Designing a nanobody against a cytochrome c domain-containing protein

The target is a cytochrome c domain-containing protein, or one domain of it: MQLPAEAVAATVLIEVVRISALPTRRGVPYPGPVVAHWAGSEADAALVLIESLPGSEQHRCGFSPGWSIRAYGDSLDLALFEAAFCFTCHEVRMQGPAVPPALATQFFDPGALSAQTLLSLFRKAAP

The binder is a nanobody that starts as: EVQLVESGGGLVEAGGSLRLSCVASGLTSSLGVMAWFRQVPGQEREFVSHILWDYGRTYYADSVKGRFTISRDNAKNAMYLQMNELKPDDTAVYYCAAGRLDVITVGGPEDFDFWGQGTQVTVSS

Computed backbone of the complex, before any changes:
Amino acid sequence: MQLPAEAVAATVLIEVVRISALPTRRGVPYPGPVVAHWAGSEADAALVLIESLPGSEQHRCGFSPGWSIRAYGDSLDLALFEAAFCFTCHEVRMQGPAVPPALATQFFDPGALSAQTLLSLFRKAAP
Amino acid sequence: EVQLVESGGGLVEAGGSLRLSCVASGLTSSLGVMAWFRQVPGQEREFVSHILWDYGRTYYADSVKGRFTISRDNAKNAMYLQMNELKPDDTAVYYCAAGRLDVITVGGPEDFDFWGQGTQVTVSS
């Protein structure tokens, strides 16, 4: 999976959201409680893990994301990007000022160890 | 060794206000994350609020949003909890906690390394 390289390098804080609903319009953050935050080496490790997700073919499914991450740089007013993960649909949708259109929708292999590891991190954040 | 000392607890009538303080001492580095938890006897500790020390970013349990405000005074290494519109259900021992910024589960007491002794808040009807 590809993340916006400059945004990844600029990230100092990640918020983990347990998504409660789809956003009311495009560009609005996914609603739900922030259930964890990752910083320093843990933020770096999480981004490396996400980038290691193997790509897969598009899967027809109603996008129903369970978790998102919001990545922040030096300014905490606006996320550099938000990535919403649908493990049922094997789909990630990204939005934010750092996200080029080509990276906005990507599909991953849910059977891969990296995908199972990521799901475990999300479930640990929201027991 | 880091030590956390809470103060400001007491008895207050429903609808009233209270301000809790937590002063940190014995610091060798930045605080990372500081939090308020509360506990009613026979129940697990409940998350109230936390603040990311260096960033000033705040988080609240749904049960206290709009009524409680967490803040910090970086010069004094002090954290505050302004509690407004207090309800009998807010009656508990309130604990100050501190932990590292690396990975914090919001509402997870397991991630906090240092704890205060607690201060009793009692809200009468």

The site centres on target V35 to W38, a strand with backbone groups available for hydrogen bonding. The nanobody's CDR3 loop runs along it and reaches target E42 and A125, while CDR2 meets target E15, H37 and L76.

Both chains are numbered sequentially, with no antibody scheme, and residues not marked as the target's belong to the binder. All structures and effects on binding are computational predictions, not measurements. Each round mutates the reference, the best design so far.

1. Problem: Where does the D102→I, I104→P variant stand relative to the starting reference? Solution: Behind it, by prediction. D102 and I104 form backbone hydrogen bonds with target A39 and H37, respectively, but the variant cannot be placed reliably. Proline lacks a backbone NH and may disrupt this pairing, though the isoleucine could also contribute.

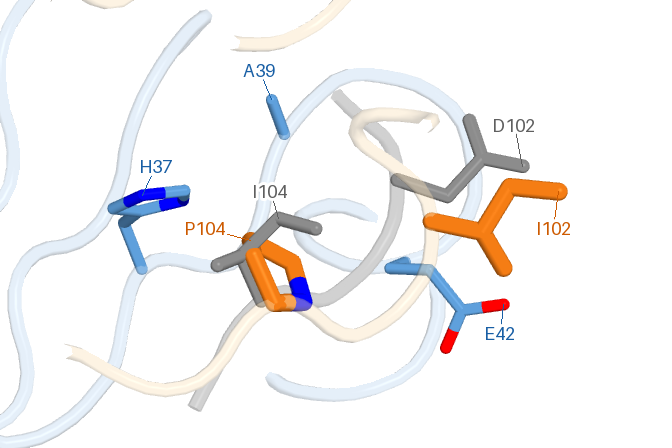
D102→I and I104→P near target H37, A39 and E42, with old side chains gray, new ones orange and target residues blue. Only one of the repeated predictions is pictured each time, with dashes for its possible hydrogen bonds; the description keeps to bonds found in a majority of the models.

2. Problem: Would the Y55→W, G108→L variant outcompete the reference? Solution: No, it is expected to lose. Y55 rests against target V12 and L76, and G108 has no lasting contact. Both replacements add bulk, but without a dependable model of the complex, the cause stays open.

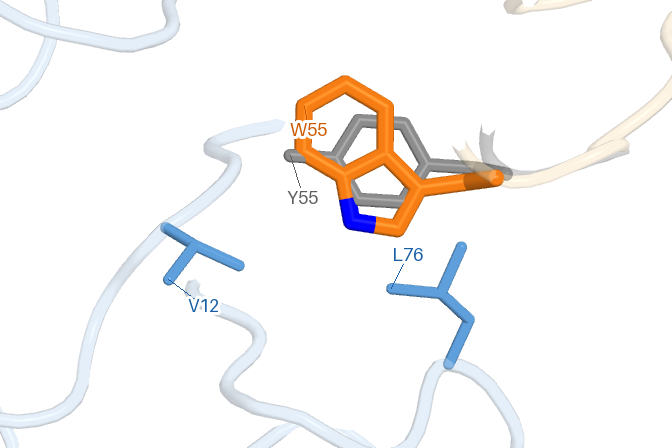
Y55→W beside target V12 and L76.

3. Problem: Is the H50→Y, L101→H variant a stronger binder than the reference? Solution: No, it is predicted to be weaker. H50 hydrogen-bonds to target H37, and L101 touches target A39. The variant's placement is uncertain; tyrosine may be too long to keep that bond, or histidine too polar to replace leucine.

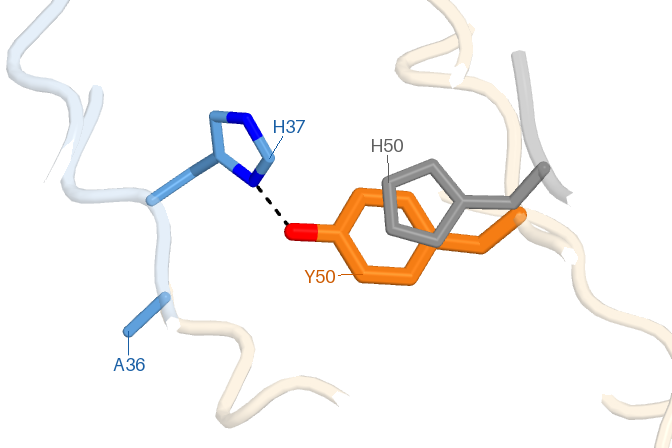
H50→Y beside target A36 and H37.

4. Problem: Is R57→Q with L101→K a favourable change? Solution: No, it is computed to be unfavourable. R57 makes a salt bridge with target E15 and hydrogen bonds to target Y72 and the backbone of target L76. Neutral glutamine cannot keep the bridge, and lysine brings charge to a nonpolar contact. Either could explain why no convincing complex emerges.

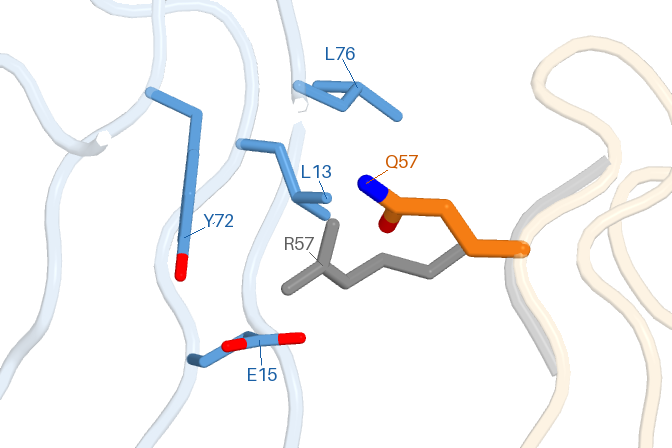
R57→Q overlaid on the reference pose, with target L13, E15, Y72 and L76.

5. Problem: In what direction, if any, would D102→N with V106→I move binding? Solution: Upward, by prediction, and this variant becomes the reference. Position 102 trades a backbone hydrogen bond with target A39 for packing against target E42. I106 keeps valine's backbone bond to target V35 and its contacts with target V34 to A36, and also reaches target H37. Removing a negative charge beside a glutamate may help, as may the fuller packing.

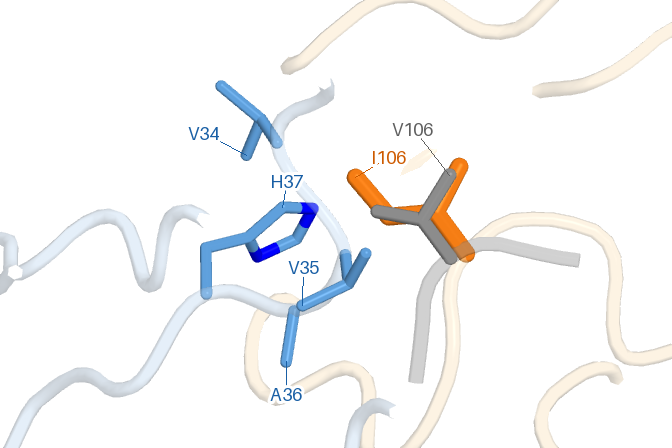
V106→I along target V34, V35, A36 and H37.

6. Problem: Do Y55→W, R100→G and T105→Q strengthen or weaken the complex? Solution: They greatly strengthen the modelled complex, and all three carry forward. W55 stays against target L76, leaves target V12 and hydrogen-bonds to the backbone of target D74, plausibly through its ring NH. T105, which in the outgoing reference bonds to the backbone of target K124, gives way to a glutamine lying against target A125. Position 100 has no stable contact before or after, and L52 loses touch with target L13. No single mutation can take the credit.

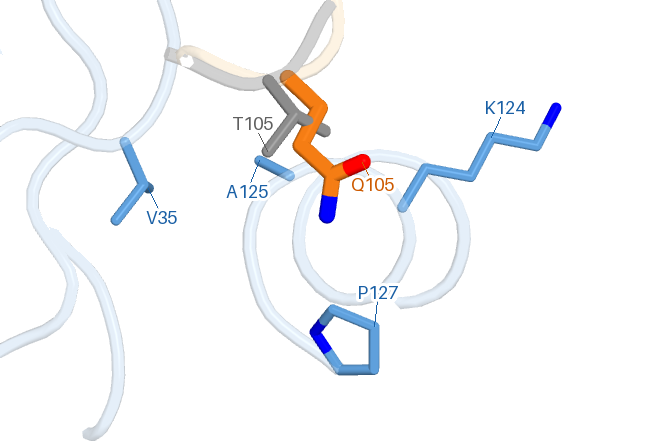
T105→Q near target V35, K124, A125 and P127.

7. Problem: Where does the R57→Y, Y59→F variant stand relative to the reference? Solution: Far behind in predicted binding. R57 and Y59 both engage target E15, through a salt bridge and a hydrogen bond. The variant has no trustworthy bound arrangement, perhaps because losing both the charge and the hydroxyl at 59 deprives that glutamate of its partners.

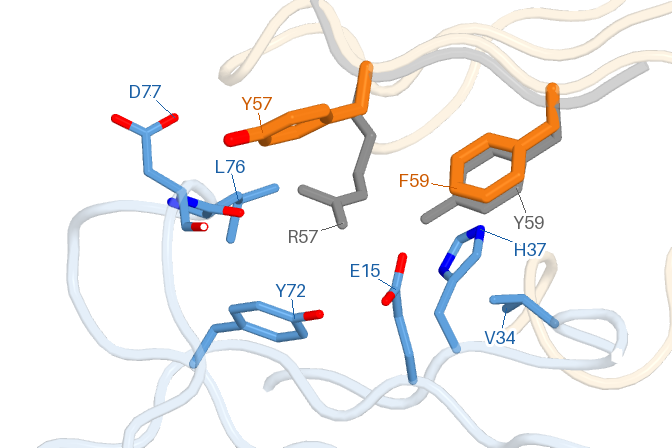
R57→Y and Y59→F overlaid on the reference pose, near target E15, V34, H37, Y72 and L76.

8. Problem: Would the L101→Q, V103→L variant outcompete the reference? Solution: No, it is expected to lose heavily. Both positions keep their backbone bonds with target H37, but Q101 lacks leucine's packing against target A39. Elsewhere, W55 loses its bond to target D74, while L52 regains target L13. Backbone pairing alone seems insufficient; these side chains may affect how the whole binder sits.

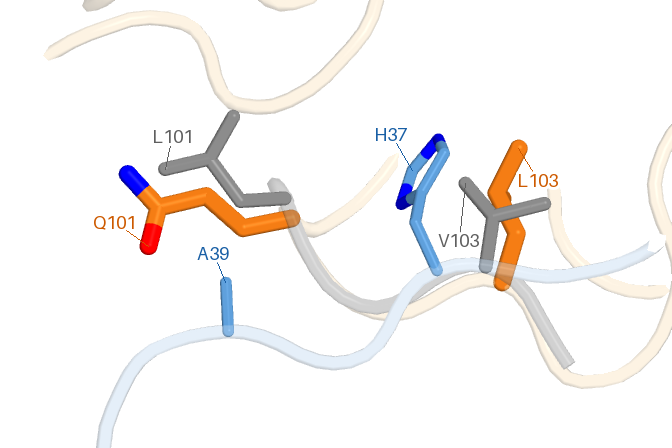
L101→Q and V103→L beside target H37 and A39.

9. Problem: Is the I104→E, G108→L variant a stronger binder than the reference? Solution: Yes, it is predicted to be stronger and takes over as the reference. I104 only grazes the target, whereas E104 lies against target K124 and forms a salt bridge with it, a plausible source of the gain. H50 adds packing with target H37, and Q105 with target P127. Like glycine, L108 makes no persistent contact. Both mutations from round 2 are now present, so their effect appears to depend on context.

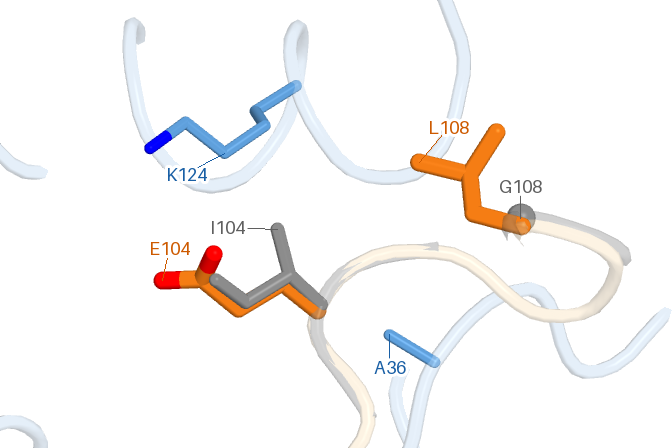
I104→E and G108→L with target A36 and K124.

10. Problem: Are H50→Y, N102→L and I106→W favourable together? Solution: No, they are computed to be highly unfavourable. In the reference, H50 bonds to target H37, N102 bonds to the backbone of target A39, and I106 fits along the central strand. The variant finds no clear placement. Larger rings may crowd the strand, and leucine's side chain cannot hydrogen-bond.

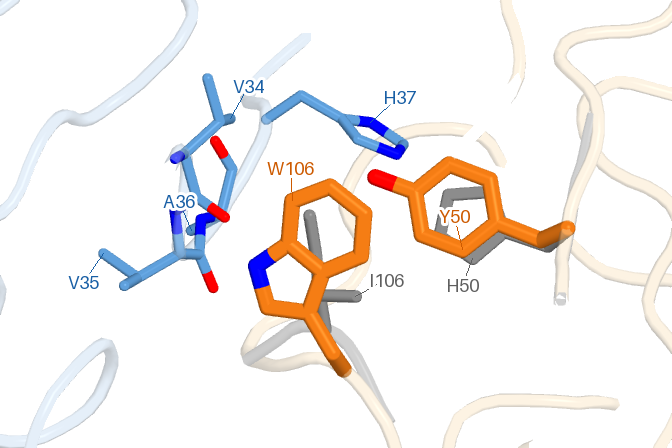
H50→Y and I106→W overlaid on the reference pose, along target V34 to H37.

11. Problem: In what direction, if any, would W55→L with R57→V move binding? Solution: Sharply downward, by prediction. W55 and R57 both lean on target L76 while bonding to target D74 and E15, respectively. Smaller, nonpolar side chains cannot supply those bonds, which may be why no reliable complex appears.

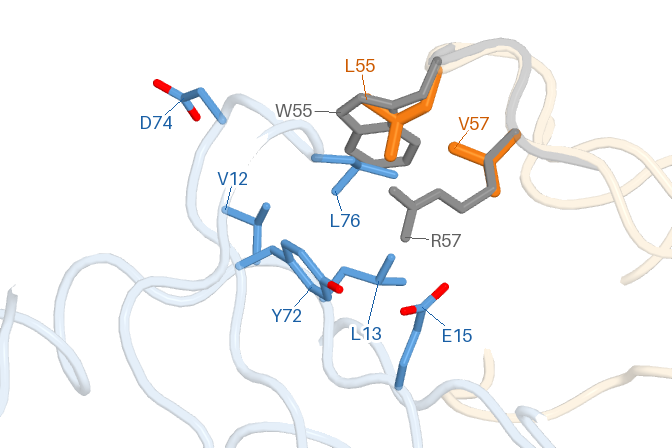
W55→L and R57→V overlaid on the reference pose, near target E15, Y72, D74 and L76.

12. Problem: Do N102→F and V103→I strengthen or weaken the complex? Solution: They greatly weaken the modelled complex. F102 touches target W38 and E42 but lacks asparagine's hydrogen bond to target A39. I103 keeps valine's contacts with target H37. This suggests that extra packing at 102 is a poor substitute for polarity, although I103 cannot be ruled out.

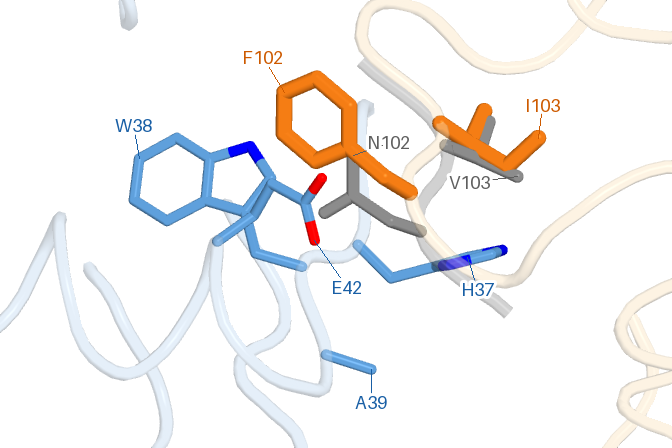
N102→F and V103→I beside target H37, W38, A39 and E42.

13. Problem: Where does the N102→I, Q105→T variant stand relative to the reference? Solution: It is predicted to fall far behind, and its position on the target is unresolved. Isoleucine removes the polar group near target A39, and the shorter threonine may not span target A125 and P127 as glutamine does. Earlier references accommodate T105, so I102 is the likelier cause.

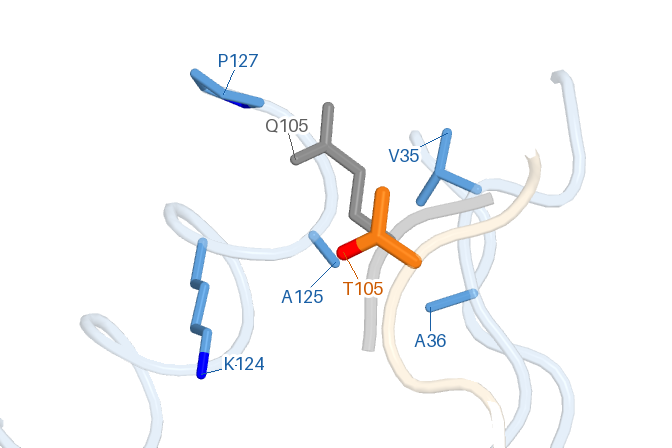
Q105→T near target K124, A125 and P127.

14. Problem: Would the N102→I, E104→R, Q105→T variant outcompete the reference? Solution: No, it is expected to lose by a wide margin, with no credible placement. Arginine replaces the salt-bridge partner of target K124 with a like charge, which should repel. Yet the other two mutations fare very poorly without it, so its own cost is unknown.

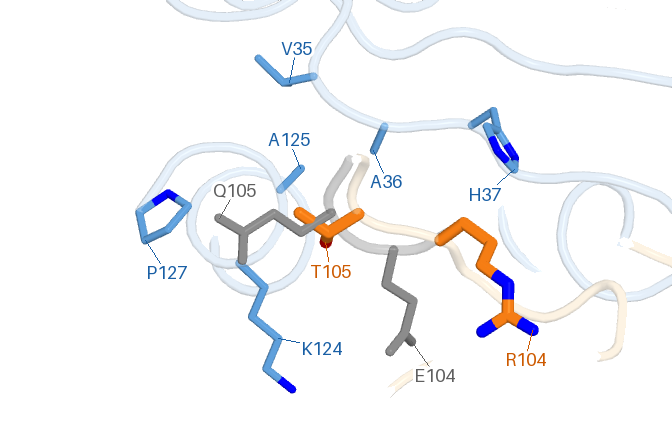
E104→R and Q105→T near target V35 to H37, K124, A125 and P127.

15. Problem: Is the Y59→K, L101→M, V103→L variant a stronger binder than the reference? Solution: No, it is predicted to be much weaker. All three original residues contact target H37; Y59 also covers target V34, and L101 target L13 and A39. The new contacts cannot be read with confidence. Lysine might pair with target E15, but losing the ring and reshaping two aliphatic side chains may spoil the fit.

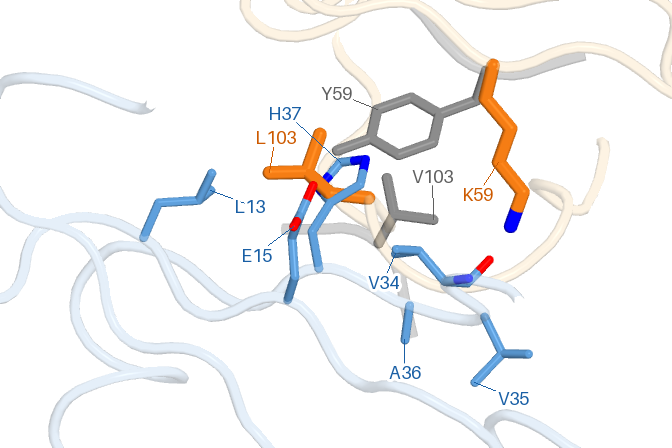
Y59→K and V103→L overlaid on the reference pose, near target L13, E15, V34 and H37.

The best design comes from round 9 and carries Y55→W, R100→G, D102→N, I104→E, T105→Q, V106→I and G108→L. Its interface is confidently modelled, and it is predicted to bind far better than the start: EVQLVESGGGLVEAGGSLRLSCVASGLTSSLGVMAWFRQVPGQEREFVSHILWDWGRTYYADSVKGRFTISRDNAKNAMYLQMNELKPDDTAVYYCAAGGLNVEQIGLPEDFDFWGQGTQVTVSS

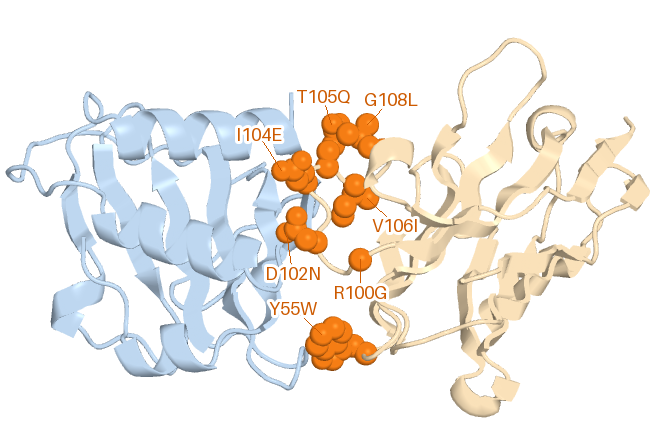
The final complex, with the target pale blue, the binder pale orange and side chains that differ from the start as orange spheres.

The predictions favour a CDR3 that pairs its backbone with target V35 and H37, carrying moderately sized aliphatic side chains at L101, V103 and I106. Around them, they favour a neutral polar residue at 102 near target A39 and E42, an acid at 104 facing target K124, and glutamine at 105 over target A125 and P127. In CDR2, they favour H50 and L52 against target H37, tryptophan at 55 by target D74 and L76, and R57 and Y59 engaging target E15.

Because every round combines mutations, the things to avoid are inferences: proline in the paired stretch, hydrophobic residues at 102, larger rings at 50 or 106, reshaping L101 or V103, and removing the partners of target E15.